# Designing a minibinder against a Paludibacterium nitrogen fixation protein

The binder covers a mixed surface on the nitrogen fixation protein from Paludibacterium denitrificans: largely hydrophobic strands bordered by helices and loops bearing charged groups. All structures and binding effects here are computed and would need testing in the laboratory.

Target sequence: MTIRPIEDRAMLIAVCAQNGHSVTPHAGKCCRFVQVELDEQDGRCVRSELLQIPATQRFQLHPDLADHPLRHAAVLIAGSMGDGLALRLKASGIVPVVTTESDPVSAAQAWWRKAVTTLEVCPAVSGHALDGSSGCHH

Starting minibinder, 81 residues: SSERNKEFARRRFEKAYQNAVEFLRYYRENGLELSEEQYERLAEVFSDYAIMQGNSSLAKRLAKRENRDAVFSEILEAEDQ

A model of the two together, with the target as the first chain:
Amino acid sequence: MTIRPIEDRAMLIAVCAQNGHSVTPHAGKCCRFVQVELDEQDGRCVRSELLQIPATQRFQLHPDLADHPLRHAAVLIAGSMGDGLALRLKASGIVPVVTTESDPVSAAQAWWRKAVTTLEVCPAVSGHALDGSSGCHH
Amino acid sequence: SSERNKEFARRRFEKAYQNAVEFLRYYRENGLELSEEQYERLAEVFSDYAIMQGNSSLAKRLAKRENRDAVFSEILEAEDQ
């Protein structure tokens, strides 16, 4: 299972979990991650696994991500991270995310829901979508 | 598929940011009031985008409601350049 290719419709999200079970701060110091595979169509958790990396491969000590164990993650989620790390992740094509969620799978699914539904609350401003007929913001 | 998923994630953040800027500009130019849900969502989008740009200071300001109107104005002014 751990060496199986990622399914065509699965999205890989890495969540910092230094204590092994909840989202932790300080992404640069983190050696343990919950890797969450989500179905990209509905956000269902296909599987989740705890990954431990060598301390020498912590992000703050290992700036080259080309051969990093987490190089295939689309998103990295943590309770906090430094700006330098966020920029390095972005340059490597990995979206950096900070969350207040405590459960790693829930945090990954919450990000996915925001990515999918962001436009629904703030619709495009063309046409009559903004006529405000409800007396508020519609 | 790894590269496709990375591009999907990045593109969604960029589109969400652009849509949020246009939405906010339209509402302010027309004197429309944001709902609380819209207000919170704009703050989330701008905060998430700020993190991705390595600007955690801006994201911290957005976490407090009292700072959001000033940050929204700063964002619109920067985008109007």
């Amino acid at each position: 299972m751990t060496i199986r290719p990622i399914e065509d419709r699965a999205m890989l999200i890495a969540v910092c979990a230094q204590n092994g079970h909840s989202v932790t701060p300080h992404a640069g110091k983190c050696c343990r991650f919950v890797q969450v595979e989500l179905d990209e169509q509905d956000g269902r958790c296909v599987r989740s696994e705890l990954l431990q990396i060598p301390a020498t491969q912590r992000f703050q000590l290992h700036p080259d991500l080309a051969d990093h164990p987490l190089r295939h993650a689309a998103v990295l989620i943590a309770g906090s991270m430094g700006d330098g790390l966020a920029l390095r992740l972005k340059a490597s094509g990995i979206v950096p995310v900070v969350t207040t969620e405590s459960d790693p799978v829930s945090a990954a699914q919450a990000w996915w829901r925001k990515a999918v539904t962001t436009l629904e609350v703030c619709p495009a401003v063309s046409g009559h979508a903004l006529d405000g007929s409800s007396g508020c913001h519609h | 598929s790894s590269e496709r998923n990375k591009e999907f994630a990045r593109r969604r953040f960029e589109k969400a940011y652009q849509n949020a800027v246009e939405f906010l500009r339209y509402y302010r130019e027309n004197g429309l009031e944001l709902s609380e849900e819209q207000y919170e969502r704009l703050a989330e989008v701008f905060s998430d985008y700020a993190i991705m740009q390595g600007n955690s200071s801006l994201a911290k300001r957005l976490a407090k409601r009292e700072n959001r109107d000033a940050v929204f104005s700063e964002i619109l002014e920067a985008e109007d350049q």

Initially, binder helix 1 runs from target H72 past W111 to L119. Helix 2 meets target K90, V98 and K114, and helix 3 reaches target D83. Each candidate carries substitutions in the binder and is compared with the baseline, the best design so far.

## Candidate 1

Problem: What does R12A + G54D do to the starting design?

Solution: The pair is predicted to be very harmful, leaving no reliable binding pose. Binder R12 only grazed target A115 and V116, while loop residue G54 lay near target D83. An aspartate there might repel D83 or strain the loop, but neither substitution is tested alone.

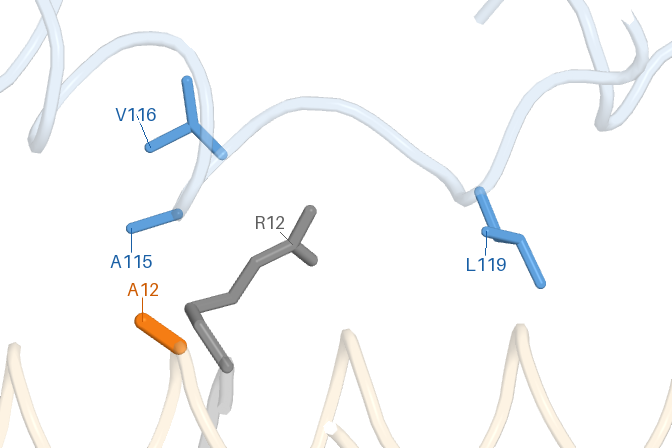
R12A beside target A115, V116 and L119, with the old side chain gray, the new one orange and target residues blue. Throughout, dashed lines are the polar contacts of just the one model drawn; the text follows the consensus of the predictions, so the two can differ.

## Candidate 2

Problem: How does N5G + E44D + I51V fare?

Solution: It is predicted to be very harmful, and the binder cannot be placed with confidence. Binder N5 hydrogen-bonded to the target's A10 backbone, I51 packed against target V98, and E44 brushed target K114. Shortening all three may withdraw too much support.

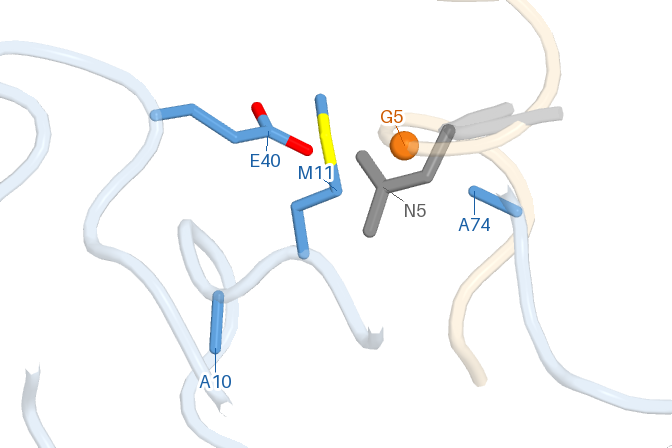
N5G near target A10, M11, E40 and A74.

## Candidate 3

Problem: What follows from A9L + N19R + E33R + Q38L?

Solution: A very harmful effect is predicted, with no dependable pose. Binder A9 sat close to target V75, V95 and W111, and N19 lay against target L119, so larger replacements may crowd the interface. Binder E33 and Q38 had no lasting target contacts.

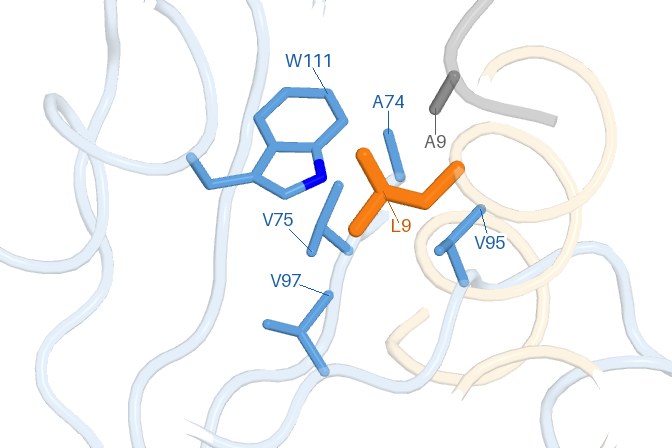
A9L, laid onto the earlier design's pose, with target A74, V75, V95, V97 and W111.

## Candidate 4

Problem: Does R12T + F23Y improve the baseline?

Solution: No, it is predicted to be very harmful. Binder T12 packs more closely than arginine, against target A115 and T118, while position 23 trades a faint contact with target V121 for one with G127. The pose shifts: binder D48 switches its salt bridge from target K114 to K90, and binder I51 leaves target V98. Those disruptions may outweigh the local gain.

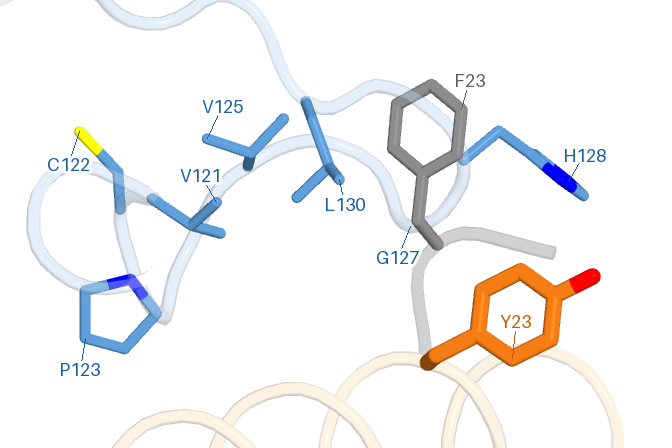
F23Y with target V121, V125, G127 and neighboring residues.

## Candidate 5

Problem: What is the effect of Y27M + L32E + Q38T + S56H?

Solution: This set is predicted to be very harmful, and its placement is uncertain. Only binder S56 had steady target contacts, hydrogen-bonding to D83 through both backbone and side chain. Histidine may not fit that arrangement, though the other substitutions could disturb the binder's fold.

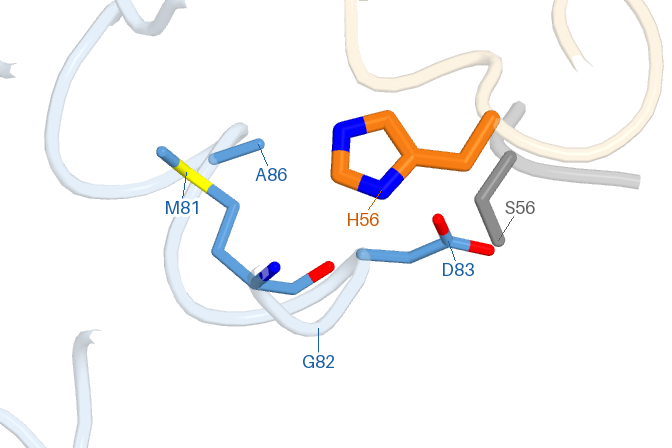
S56H near target M81, G82, D83 and A86.

## Candidate 6

Problem: How does the binder respond to K6W + R12L?

Solution: The change is predicted to be very harmful, yielding no trustworthy pose. Binder K6 lay along target H72, A73, A74 and G93 and hydrogen-bonded to the R71 backbone. A rigid tryptophan probably cannot copy that reach. Binder R12 had little contact to lose.

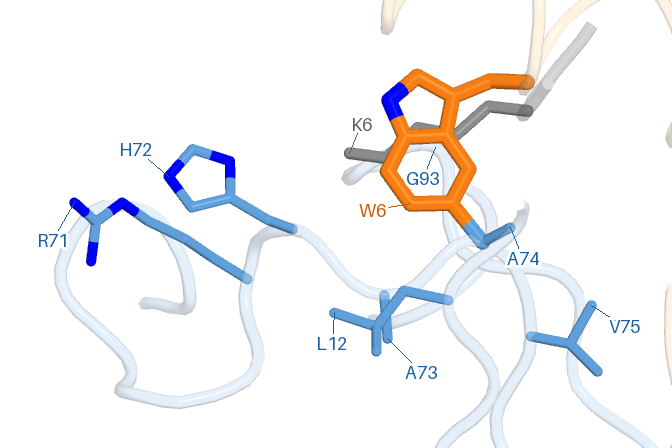
K6W beside target R71, H72, A73, A74 and G93.

## Candidate 7

Problem: What about F23W + E37L + Q38S + I51W?

Solution: These too are predicted to be very harmful, and no convincing pose emerges. Binder I51 rested on target V98 and F23 skimmed target V121, so tryptophan may be too bulky at either site. Binder E37 and Q38 made no consistent target contact.

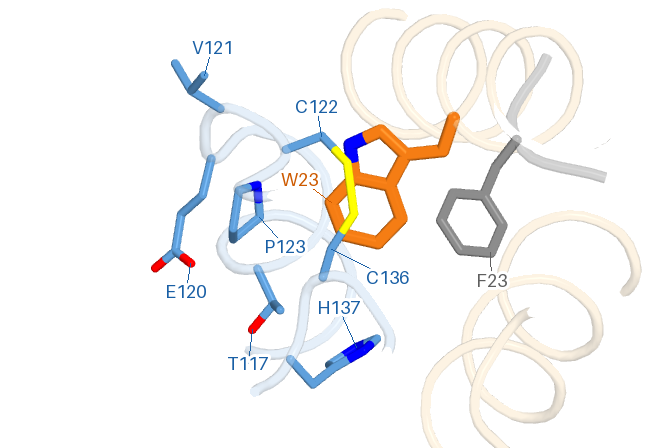
F23W near target E120, V121, C122 and H137.

## Candidate 8

Problem: Where does N5Q + R12Y + Q18E + F23Y lead?

Solution: The result is predicted to be very harmful, with a different pose. Binder Q5 bonds to the backbone of target L12 instead of A10, and binder Y12 packs against target V95, A115, T118 and L119. Neither E18 nor Y23 holds onto the target. New contacts in a rearranged complex need not mean a better fit.

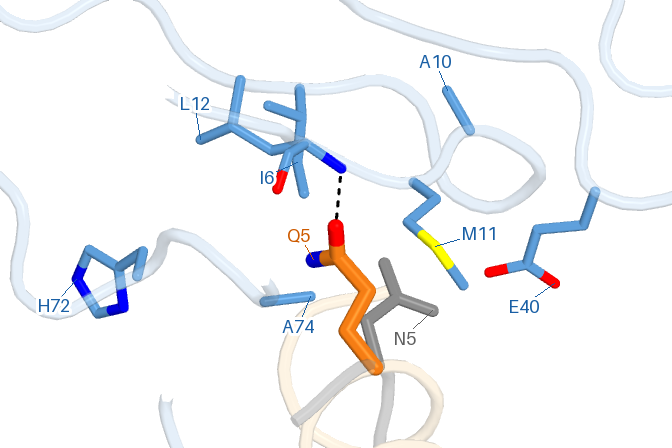
N5Q with target A10, M11, L12 and A74.

## Candidate 9

Problem: How does N5S + F23I compare with the baseline?

Solution: It is predicted to be helpful and becomes the baseline. Binder S5 keeps the bond to the target's A10 backbone, adds one to target E40 and packs against target M11. Where phenylalanine only grazed target V121, I23 nestles against L119, E120 and V121. Both smaller side chains appear to fit better, though their contributions cannot be separated.

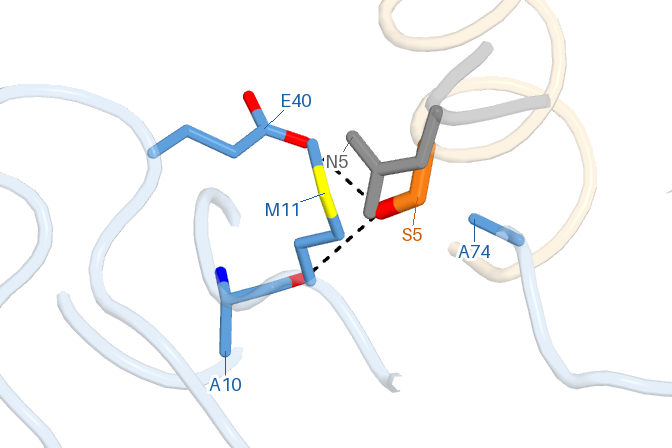
N5S near target A10, M11, E40 and A74.

## Candidate 10

Problem: What does R10M + R12L + N19V do?

Solution: The trio is predicted to be helpful and is carried forward. Binder M10 packs against target G93 and V95, where arginine made scant contact, and binder L12 extends from target A115 to V116. Binder V19 gives up asparagine's bond to the target's L119 backbone but stays against T118 and L119. The pose shifts, and S5 loses its bond to target E40.

Nonpolar side chains plausibly suit this largely hydrophobic stretch. Since R12L also appeared in candidate 6, K6W becomes the likelier cause there.

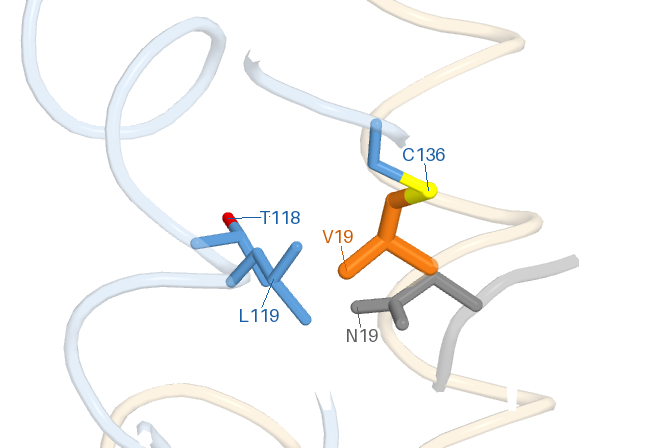
N19V beside target T118, L119 and C136.

## Candidate 11

Problem: What comes of F8R + Q38L + R41L + S47K?

Solution: This combination is predicted to be helpful, giving a new baseline. Binder R8 replaces phenylalanine's packing on target M11 with a salt bridge to target E40 and a bond to the D8 backbone, both previously supplied by binder R4. Binder L38 and L41 shed their predecessors' hydrogen bonds but still pack against target V121 and T118, respectively.

Binder K47, unlike serine, brings a positive charge near target K114. That looks unfavorable, so the group's gain does not vouch for every member.

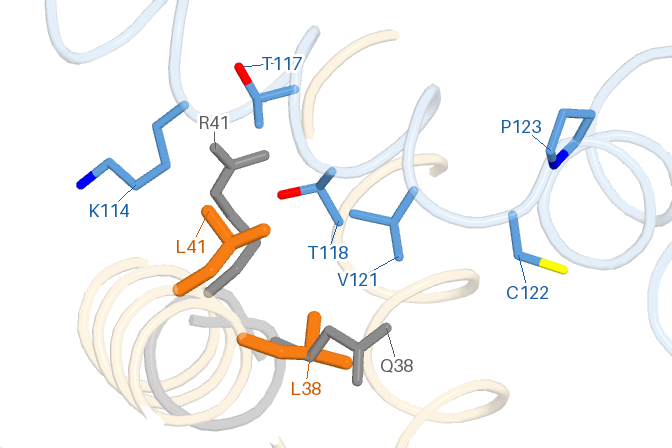
R41L and Q38L with target K114, T117, T118 and V121.

## Candidate 12

Problem: Does S2T + R8Q change anything?

Solution: It is predicted to be harmless, with no clear gain, so the baseline stays. Binder T2 preserves serine's hydrogen bond and packing with target H72. Binder Q8 loses arginine's links to target D8 and E40, suggesting that they are dispensable here.

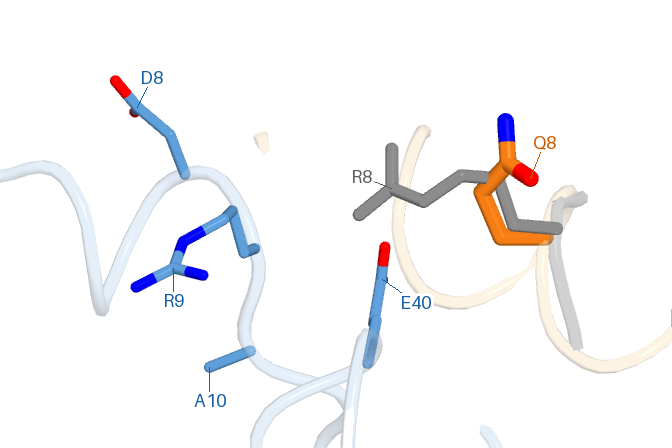
R8Q near target D8, R9, A10 and E40.

## Candidate 13

Problem: How does K6M + L12Y + A20N + I23L fare?

Solution: The prediction is that it is very harmful. Binder M6 retains lysine's packing but cannot donate its hydrogen bonds to the target's R71 and S92 backbones. Binder Y12 leaves target W111 and A115 for L119, and L23 leaves target V121 for C122 and V125. Position 20 still just brushes target T118. Lost bonds and displaced packing may both matter.

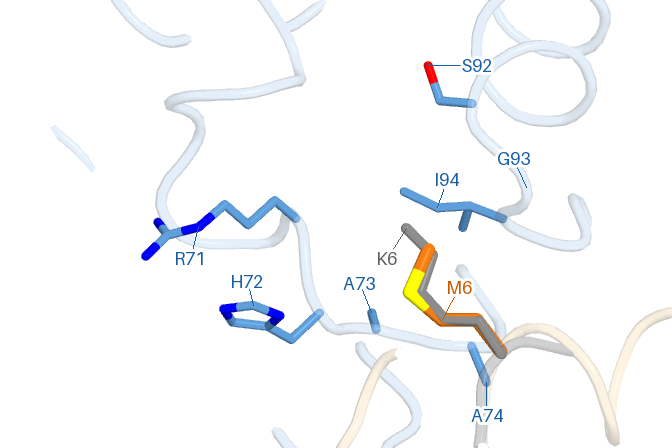
K6M with target R71, H72, S92 and G93.

## Candidate 14

Problem: What is the effect of K15E + E22K + L38I?

Solution: These substitutions are predicted to be harmless, but are not kept. Binder positions 15 and 22 have little or no target contact before or after, which may explain why reversing their charges is tolerated. Binder I38 packs against target V121 as leucine did.

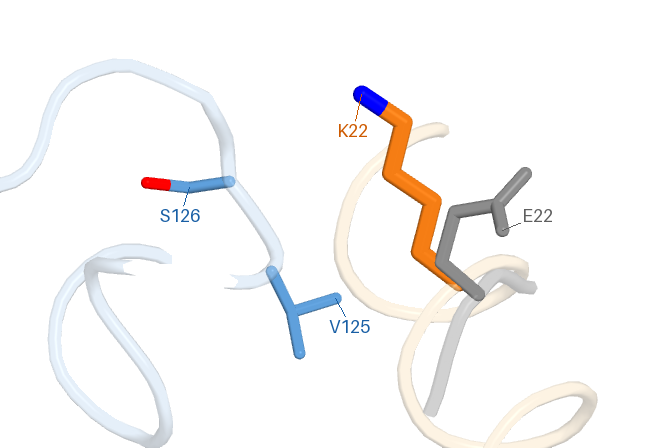
E22K near target V125 and S126.

## Candidate 15

Problem: What happens with A9W + L12M + A16G + V19T?

Solution: The set is predicted to be harmful. Binder W9 reaches beyond target M11 to E40, A74, W111 and W112, while binder M12 moves from target W111 and A115 to V116 and L119. Binder G16 and T19 lose their predecessors' close packing around target T118. The tryptophan may wedge helix 1 away, and glycine may weaken it.

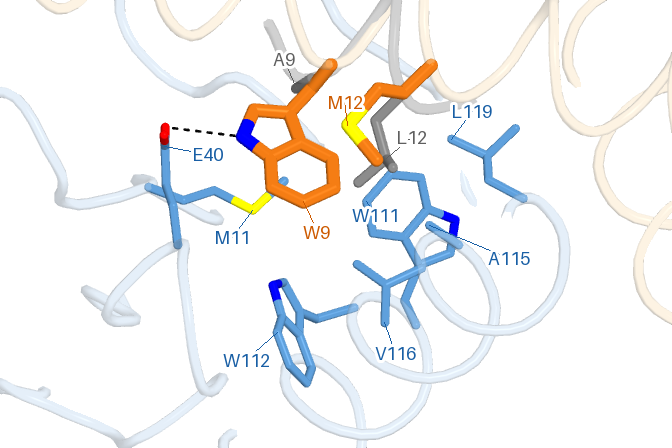
A9W and L12M with target M11, E40, W111, V116 and L119.

## Candidate 16

Problem: How does K6E + L41K + Q53H compare?

Solution: It is predicted to be harmful. Binder E6 loses lysine's backbone bonds and packs only against target A74. Binder K41 adds a bond to target T117, and H53 packs more closely on target K90 than glutamine did. Those gains apparently fail to offset the loss at position 6, where glutamate cannot donate bonds to backbone carbonyls.

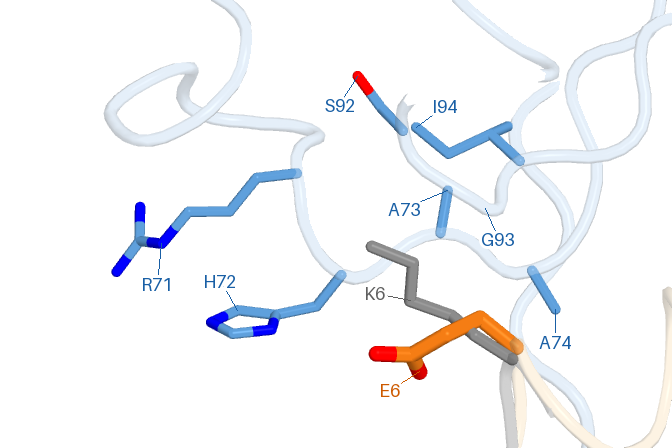
K6E beside target R71, H72, A74, S92 and G93.

## What this target wants from a binder

The best design is candidate 11, which includes the substitutions from candidates 9 and 10 and is predicted to bind far better than the start.

Final sequence: SSERSKERAMRLFEKAYQVAVEILRYYRENGLELSEELYELLAEVFKDYAIMQGNSSLAKRLAKRENRDAVFSEILEAEDQ

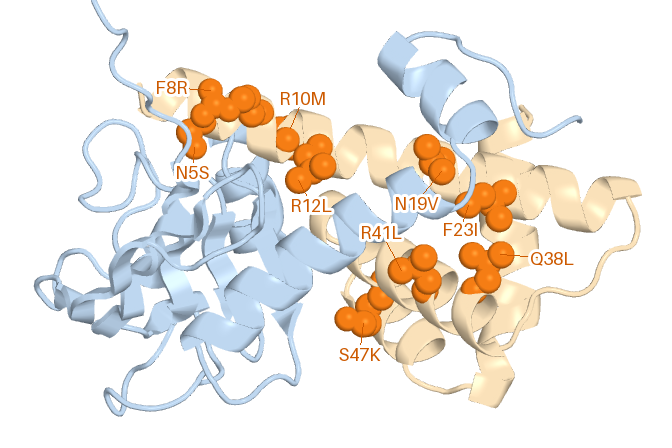
The final complex, with the target pale blue, the binder pale orange and side chains that differ from the start as orange spheres.

The predictions favor polar anchors: a small hydroxyl at binder position 2 for target H72, S5 for the A10 backbone, K6 for the R71 and S92 backbones, E44 and D48 for K114, and S56 for D83. Binder R8 appears replaceable.

They also favor moderate nonpolar side chains. Binder M10, I51 and M52 cover the target surface around V95 to V98, while L12, V19, I23, L38 and L41 follow it from W111 to V121. Alanine suits binder positions 9 and 16.

The changes to avoid are replacing K6, enlarging A9, and introducing tyrosine or tryptophan at positions 12, 23 or 51. Every candidate that did so fared worse in the predictions, although each carried other substitutions that may share the blame.